Engineer: The target, a multi-ubiquitin domain-containing protein from Microbacterium, is MSSTITEKVKNRVVSVTVNRKPVDLPDKHVTGRVIKESAIAQGVAIGLDFQLSEKKGAKFHPVADTDTITVQNGDEFRAVTGEDNS

The starting antibody Fv is VH: QVHLEESGGGLVKPGGSLRLSCVASGFDFSRYLMSWIRQAPGKGLEWLSYITPRSNFISNADSMKGRFTISRDNARSSLYLQVHSLRVEDTAVYYCARNDFSLLGPGLFIAHWGQGTLVTVSS VL: QSALTQPPSASGTPGQRVTISCSGSSSNIGVFGAHWYQQLPGTAPKLLIYSNNRRPSGVPDRFSGSRSGTSASLAISGLRSEDEADYYCAAFDVSRPTIVFGTGTKVTVL

Predicted structure:
């Protein structure tokens, strides 16, 4: 009975990074759009028109606004403009 | 049923302080951005502040600067607003609110509101 | 822009259609769209429309919303006496970021 309470509080927030800043996500199943919206709401200086990508191993893979992905704590994302190549 | 219950309002003299509280039930409080909003008598709604689930980012309206502090205690499912240096113009009903993101479309919006707690600042 | 602009009042007779405008900017409505709240006399506000045109469960379909550019509109068709309330638009503003409310519109049923 007591173990259920502890896991419920801690494990419900999925924390990722976007441009190396922490971003809490509302669910583990989220779209690329929701990741960018959550990042903006949490003070990451990006636009919704930025291209989102997820780090998988040594490479970043594009995440479209409509793509639904499953995220885990510590997952890393980058959001950059199409005109910003750095 | 999502429920938000504010408390801690009351009558206070100018220059005084209050701590407003909001106890949440019927949902996992630790997953949501939470806001405070106020409404002066006969006036419109004024958003004051929101706080992220882990308290790692806080957004404040300019009107709060230096006088009001939002915080949360996820273990108690509680949201707080510490209000200092109160002025007559801070007289308002103060609402606790849950922010949601639409998972199917754009936007941060307020899904649920508490009933409000009245703060009256009067000499 | 600190507040979204709404007309202070609107009115109609039962059965009529009433519309409420909401004027914002490219940093708020233009990016994230608008949401609408109903506040019945003496009560807390409640969510009426979110993300421009979506109705939460329990909101009648005679309430509808739309966005064009940096402006939004709420429509109440088939106006009823119970619709007499204050209506507020709201938007997320990316420039700080912040949440901003409209100035409010009192709807009167004649």
């Amino acid at each position: 009975m007591s173990s259920t309470i502890t896991e419920k509080v801690k494990n419900r927030v999925v924390s990722v990074t976007v441009n190396r800043k922490p971003v809490d996500l509302p669910d583990k199943h989220v779209t690329g759009r929701v990741i960018k919206e959550s990042a903006i709401a949490q003070g990451v200086a990006i636009g919704l028109d930025f291209q989102l990508s997820e780090k998988k191993g040594a490479k970043f893979h594009p995440v479209a606004d409509t793509d639904t992905i499953t995220v885990q704590n510590g997952d890393e994302f980058r959001a950059v403009t199409g005109e910003d190549n750095s | 049923q999502v429920h938000l219950e504010e408390s801690g309002g009351g009558l206070v003299k100018p220059g005084g302080s209050l701590r407003l509280s909001c106890v949440a039930s019927g949902f996992d409080f630790s997953r949501y951005l939470m806001s405070w909003i106020r409404q002066a008598p006969g006036k419109g709604l004024e958003w004051l502040s929101y706080i992220t689930p882990r308290s790692n980012f806080i957004s404040n309206a300019d009107s709060m600067k230096g006088r009001f502090t939002i915080s949360r205690d996820n273990a108690r499912s509680s949201l707080y607003l510490q209000v200092h240096s109160l002025r007559v113009e801070d007289t308002a009903v103060y609402y606790c609110a849950r922010n949601d993101f639409s998972l199917l479309g754009p936007g941060l919006f307020i899904a649920h509101w508490g009933q409000g707690t009245l703060v009256t600042v009067s000499s | 822009q600190s507040a979204l602009t709404q007309p202070p009042s609107a009115s109609g007779t039962p059965g009529q259609r009433v519309t409420i405008s909401c004027s914002g900017s490219s940093s708020n409505i233009g990016v994230f769209g608008a949401h609408w709240y109903q506040q019945l006399p003496g009560t807390a506000p409640k969510l009426l429309i979110y993300s421009n045109n979506r109705r939460p469960s329990g909101v009648p379909d005679r309430f509808s919303g739309s966005r064009s550019g940096t402006s939004a509109s709420l429509a109440i068709s088939g106006l009823r006496s119970e619709d007499e309330a204050d209506y507020y638009c709201a938007a997320f503003d990316v420039s700080r970021p912040t949440i901003v409310f409209g100035t409010g519109t009192k709807v009167t049923v004649l």

Where does it sit?

Analyst: Against the helical stretch from V34 to Q42, the strand at D24, and loops around R12 and L48. H: and L: mark the antibody's heavy and light chains, target residues have no prefix, and numbering is sequential along each chain. Every structure and effect comes from computed models of the complex, with nothing measured.

Engineer: What about F to M at position H:57, with G to F at H:107?

Analyst: Predicted affinity decreases sharply. H:F57 in CDR-H2 lies against A41, Q42 and G43, and the backbone of H:G107 in CDR-H3 hydrogen-bonds to E37. The candidate has no reliable pose, so its contacts cannot explain the drop.

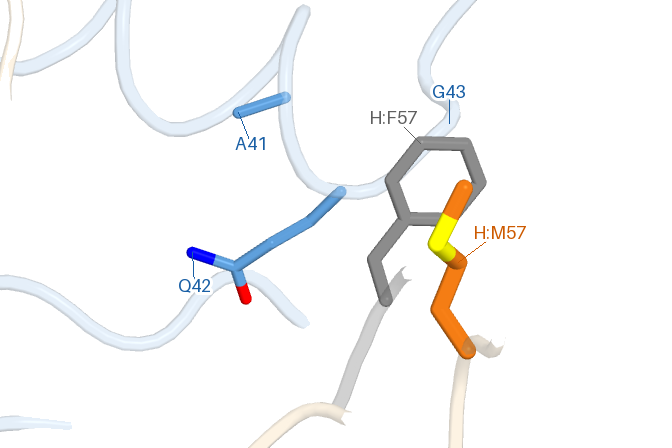
F to M at H:57 near A41, Q42 and G43, with the old side chain gray, the new orange and target residues blue. The close-ups each come from a single predicted structure, whose polar contacts are dashed; the text goes by what most predictions agree on, which may be fewer bonds.

Engineer: And R to K at position H:31, in CDR-H1?

Analyst: Predicted affinity is about level, and the incumbent stays. Arginine touches R12 and V13, hydrogen-bonds to the P26 backbone and forms a salt bridge with D27. Lysine, in a shifted pose, keeps only V13. Relief from repulsion with R12 may offset the losses.

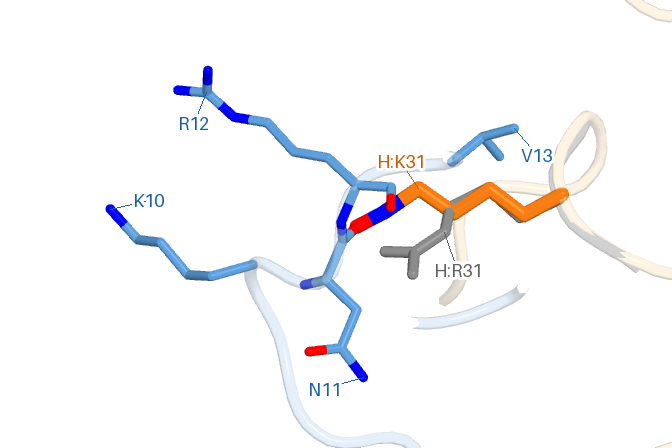
R to K at H:31 near R12 and V13, with the old binder overlaid on the new pose.

Engineer: Y to N at position H:50, with G to N at H:107?

Analyst: This candidate is predicted to bind far worse. H:Y50 in CDR-H2 rests on A41 and hydrogen-bonds to its backbone, a reach asparagine probably lacks. No dependable pose emerges, and either change could be responsible.

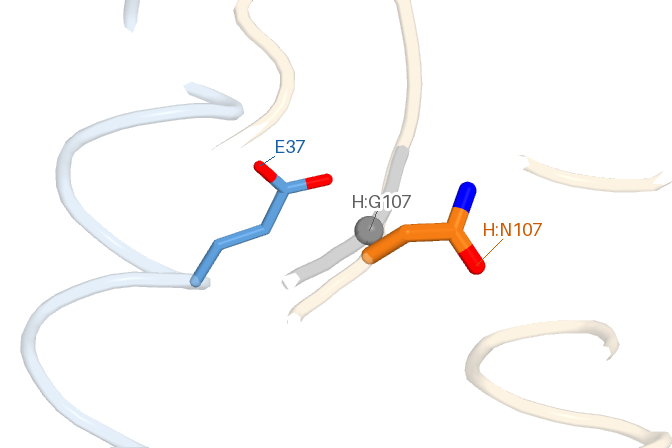
G to N at H:107 beside E37.

Engineer: What does F to Y at position L:92 do?

Analyst: It is expected to give a weaker binder. This CDR-L3 phenylalanine covers I40 and A41, while tyrosine keeps only A41. The added hydroxyl probably suits that nonpolar patch poorly.

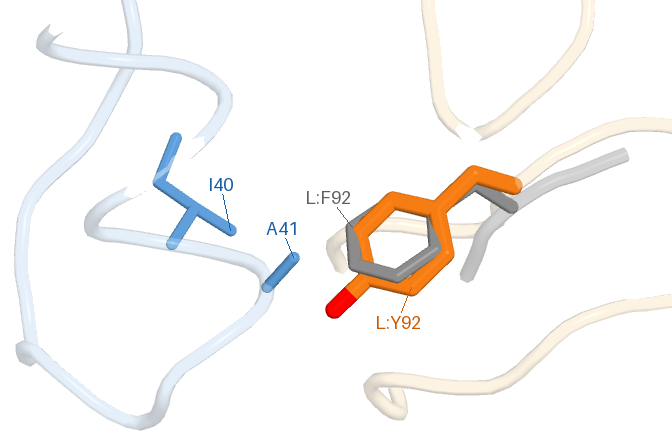
F to Y at L:92 beside I40 and A41.

Engineer: R to S at position H:54, in CDR-H2?

Analyst: Predicted affinity increases, making this the incumbent. Serine gives up the D24 salt bridge and the S15 hydrogen bond, but bonds to D24 through both side chain and backbone. A short polar group may fit this strand with less cost in flexibility, although packing by H:R31 on R12 and H:Y50 on A41 also goes.

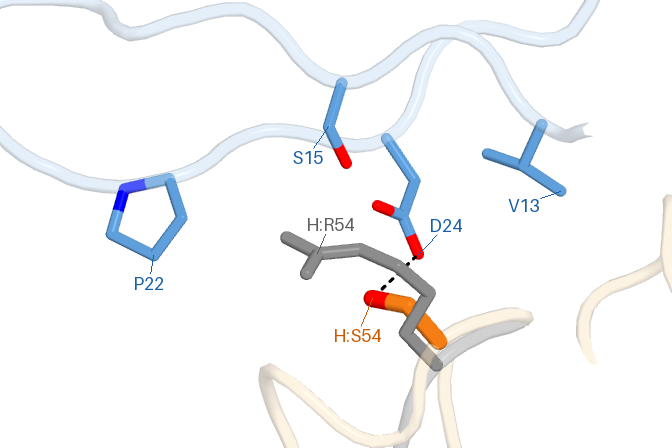
R to S at H:54 with V13, S15, P22 and D24.

Engineer: Y to A at position H:50, plus G to P at H:105?

Analyst: The pair is predicted to bind more weakly. Alanine loses the bond to the A41 backbone, and proline only grazes E37, as glycine does. H:P106 gains E37 while H:L103 leaves V34, so a rearranged CDR-H3 may contribute too.

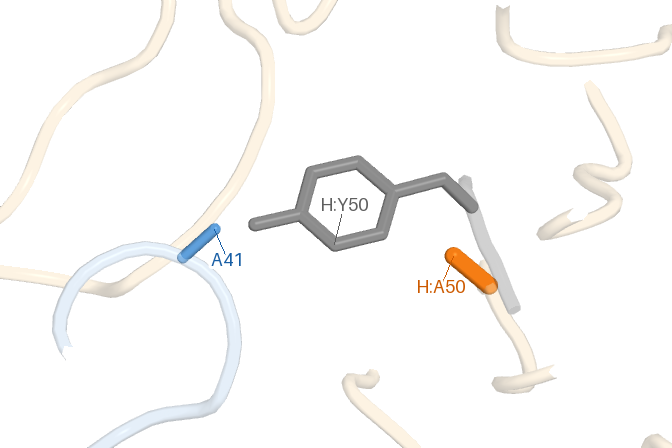
Y to A at H:50 near A41.

Engineer: L to I at position H:103, and P to I at L:97?

Analyst: Predicted affinity hardly moves, so neither is kept. Contacts from H:103 to V34 and from L:97 to G43 become faint, and L:F92 lets go of I40. Those losses don't explain the level outcome.

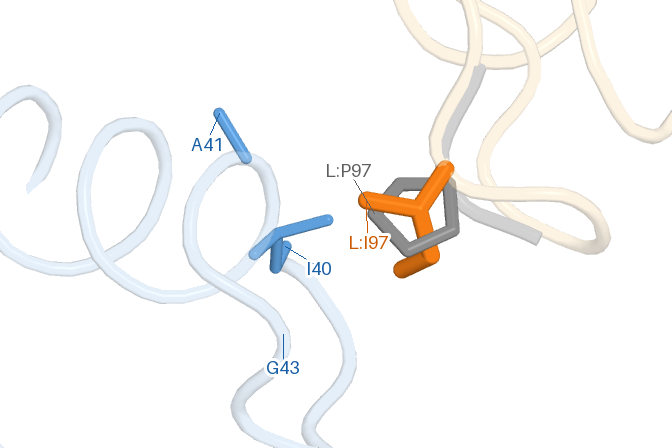
P to I at L:97 near I40, A41 and G43.

Engineer: T to N at position H:52, with S to N at H:54?

Analyst: That is expected to be a stronger binder, and both carry forward. H:N52 adds a hydrogen bond to threonine's contact with Q42, while H:N54 keeps its D24 bonds and reaches S15. Amides plausibly suit this polar surface, but the pose also shifts, bringing L:V31 onto L48 and L:P97 onto A41.

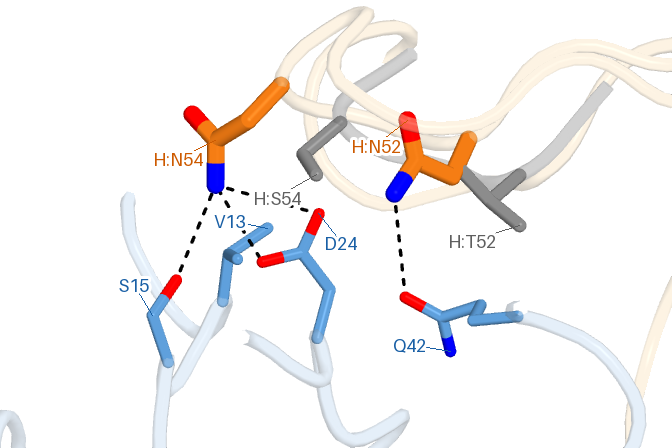
T to N at H:52 and S to N at H:54, with V13, S15, D24 and Q42.

Engineer: F to H at position L:32, and F to W at L:92?

Analyst: Predicted affinity falls steeply. L:F32 in CDR-L1 spans E37, I40 and L48, whereas histidine holds only L48. Tryptophan retains I40 and A41 and adds E37, but the pose moves and L:V31 loses L48. The more polar ring or the extra bulk could disturb this patch.

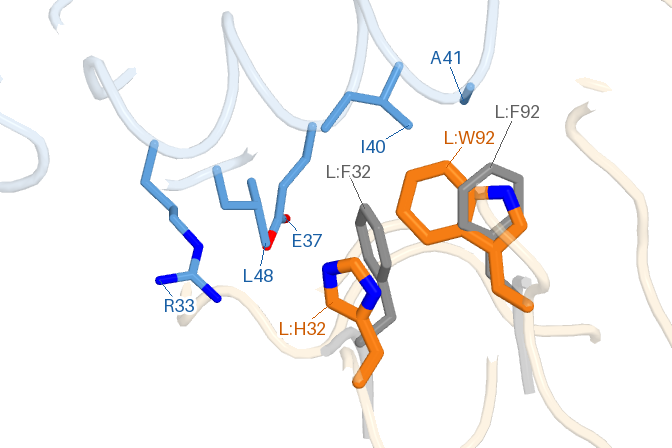
F to H at L:32 and F to W at L:92, with R33, E37, I40, A41 and L48.

Engineer: How about D to W at position H:28?

Analyst: It is predicted to bind about as well, leaving the incumbent in place. A hydrogen bond to the N11 backbone gives way to packing on N11, and H:F101 loses P26. This part of CDR-H1 seems tolerant.

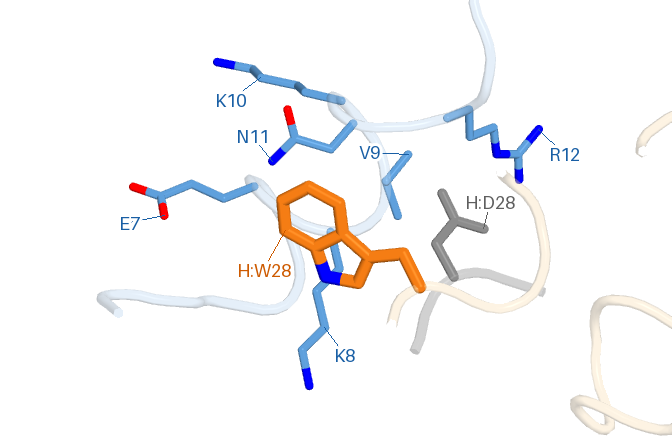
D to W at H:28 beside target residues E7 through R12.

Engineer: V to W at position L:31, with P to M at L:97?

Analyst: The candidate is expected to be a much weaker binder. Tryptophan touches L48 as valine does, and methionine meets G43 instead of A41. H:R31 gains N11 and H:F101 loses P26. These modest differences don't account for so large a drop.

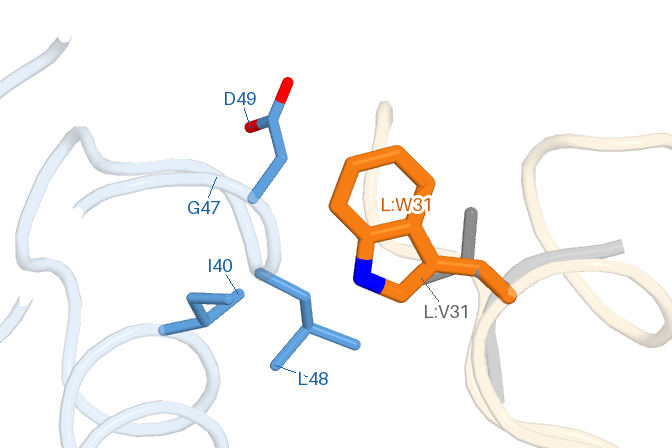
V to W at L:31 near I40, G47, L48 and D49.

Engineer: N to S at position H:54, and L to P at H:103?

Analyst: This one is predicted to bind far more tightly and becomes the incumbent. Serine drops S15 but keeps both D24 bonds, and H:N52 now bonds to D24 too. H:103 trades packing on D27 for a backbone hydrogen bond to T31, while H:L104 reaches T66 and H:F101 leaves P26. Proline may stiffen CDR-H3 usefully, though the changes share the credit.

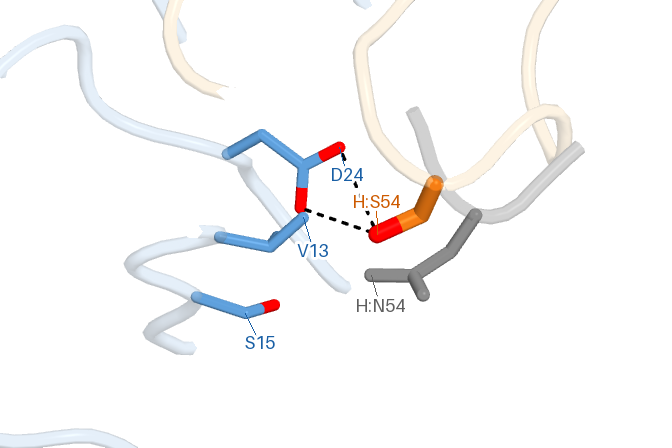
N to S at H:54 with V13, S15 and D24.

Engineer: G to H at position H:107, plus P to S at L:97?

Analyst: Predicted affinity decreases greatly. Histidine loses glycine's backbone bond to E37, and serine merely brushes A41, where proline sits firmly. CDR-H3 also loses contacts with V34, T31 and T66, suggesting that the loop is displaced.

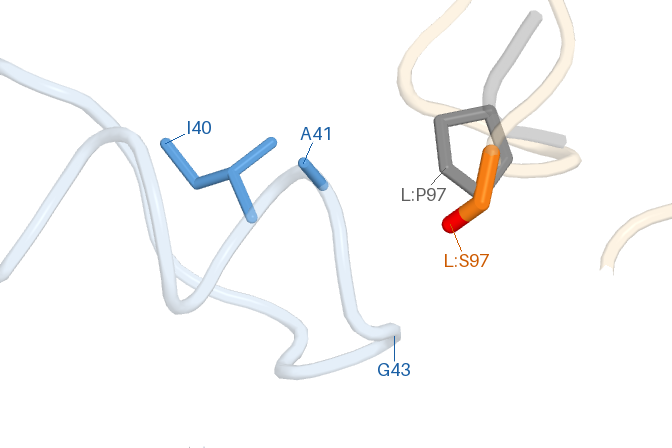
P to S at L:97 near I40, A41 and G43.

Engineer: D to T at position H:28, and N to T at H:52?

Analyst: Together they are predicted to bind much worse. H:28 loses R12, and H:T52 touches Q42 without asparagine's bonds to D24 and Q42. In the shifted pose H:N56 picks up P22 and D24, but CDR-H3 loses contacts with T31, V34 and E37. The missing amide bridge is a plausible, unisolated cause.

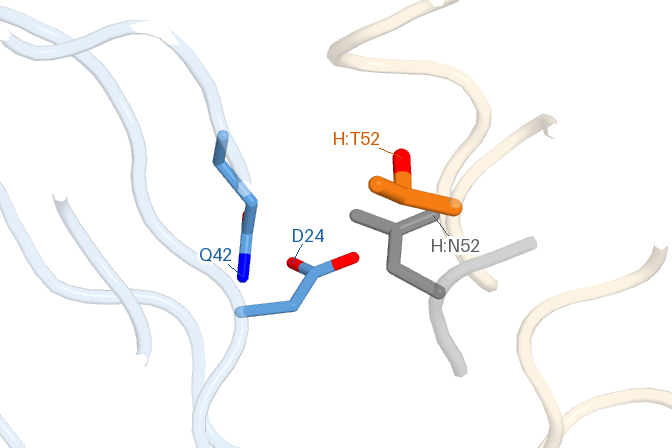
N to T at H:52 with D24 and Q42.

Engineer: R to E at position H:31, with Y to L at H:50?

Analyst: A far weaker binder is expected, with no trustworthy pose. Glutamate would put negative charge near D27, arginine's salt-bridge partner, and leucine has no hydroxyl for the A41 backbone. Either could matter.

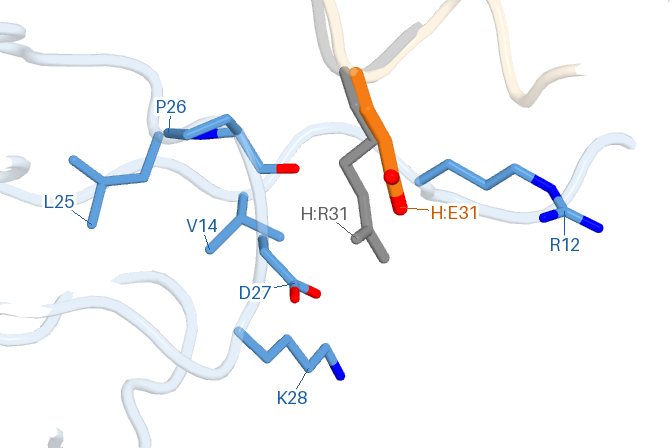
R to E at H:31 near R12, V14, P26 and D27, with the variant overlaid on the earlier pose.

Engineer: L to G at position H:108?

Analyst: Predicted affinity decreases. Leucine only skims A41, and glycine makes no lasting contact. Yet H:F101 loses E37 and S38, and H:L104 loses T66, so leucine probably supports the shape of CDR-H3.

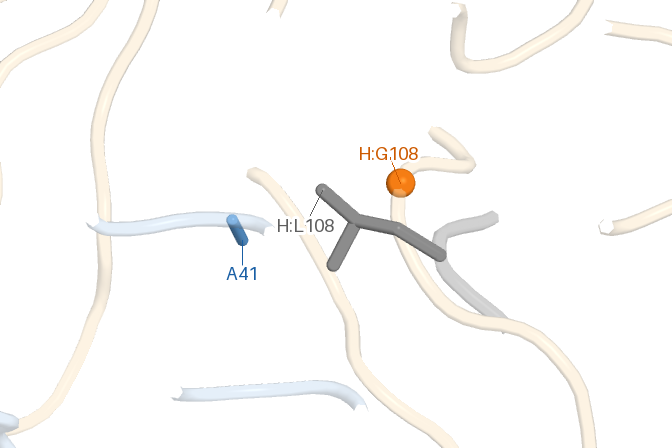
L to G at H:108 near A41.

Engineer: Y to R at position H:50, and N to L at H:52?

Analyst: This candidate is predicted to bind far more weakly, and no convincing pose forms. Leucine's side chain cannot hydrogen-bond to D24 or Q42, and arginine brings charge where a ring rests on A41. Both are possible causes.

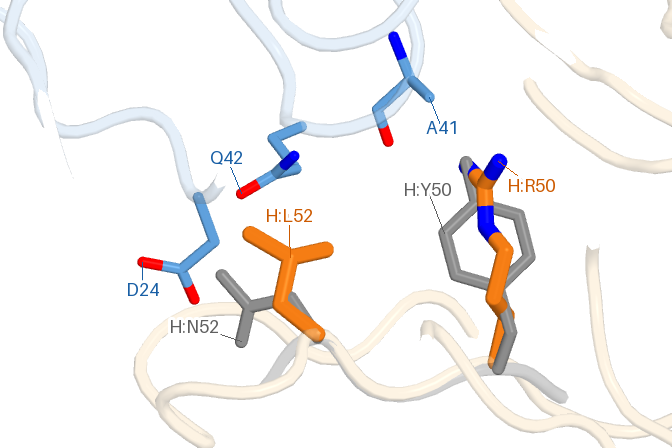
Y to R at H:50 and N to L at H:52 near D24, A41 and Q42, with the variant overlaid on the earlier pose.

Engineer: G to S at position H:105?

Analyst: It is predicted to bind worse. Glycine grazes R33 and E37, serine only E37. Contacts from H:F101 to V34, H:L104 to T66 and L:V31 to L48 disappear, hinting that the loop needs glycine's backbone freedom.

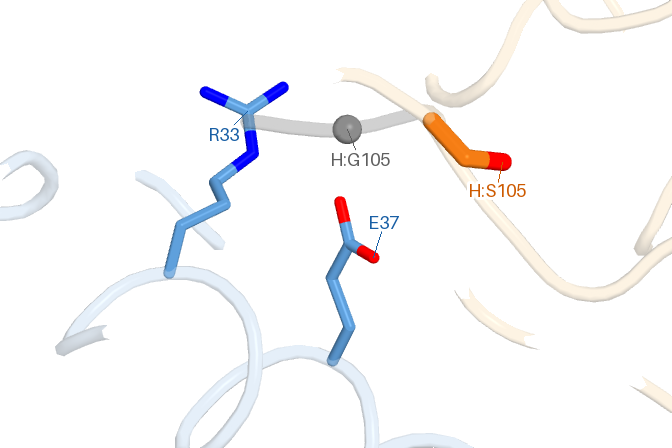
G to S at H:105 beside R33 and E37.

Engineer: Which design comes out best overall?

Analyst: The one with T to N at H:52, R to S at H:54 and L to P at H:103, predicted to bind far more tightly than the start. Its sequence is VH: QVHLEESGGGLVKPGGSLRLSCVASGFDFSRYLMSWIRQAPGKGLEWLSYINPSSNFISNADSMKGRFTISRDNARSSLYLQVHSLRVEDTAVYYCARNDFSPLGPGLFIAHWGQGTLVTVSS VL: QSALTQPPSASGTPGQRVTISCSGSSSNIGVFGAHWYQQLPGTAPKLLIYSNNRRPSGVPDRFSGSRSGTSASLAISGLRSEDEADYYCAAFDVSRPTIVFGTGTKVTVL

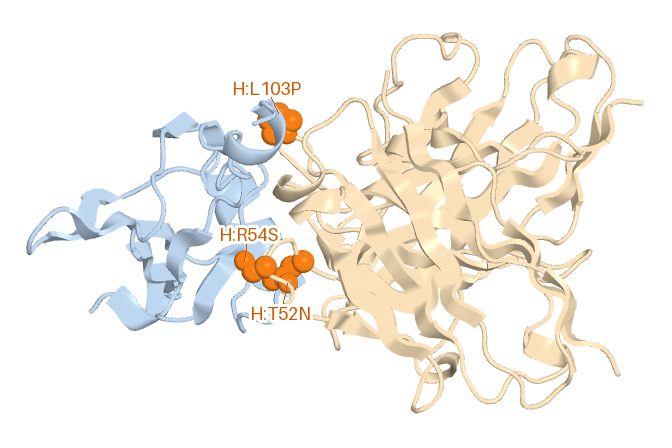
The final complex, target pale blue and binder pale orange, with side chains that differ from the start as orange spheres.

Engineer: So what does this target want?

Analyst: The predictions favor short polar side chains facing D24 and Q42: asparagine at H:52 and serine at H:54. Along the helix and L48 they favor nonpolar cover from H:F57, H:F101, L:F32 and L:F92, with H:Y50 bonding to the A41 backbone. H:31 accepts arginine or lysine.

In CDR-H3 they favor proline at H:103, leucine at H:108, and glycine at H:105 and H:107, where the backbone meets E37. Avoid a hydroxyl at L:92, and be wary of altering loop residues just because they make little contact. Every candidate replacing H:Y50 or H:G107 is predicted to bind worse, although each carries a second change.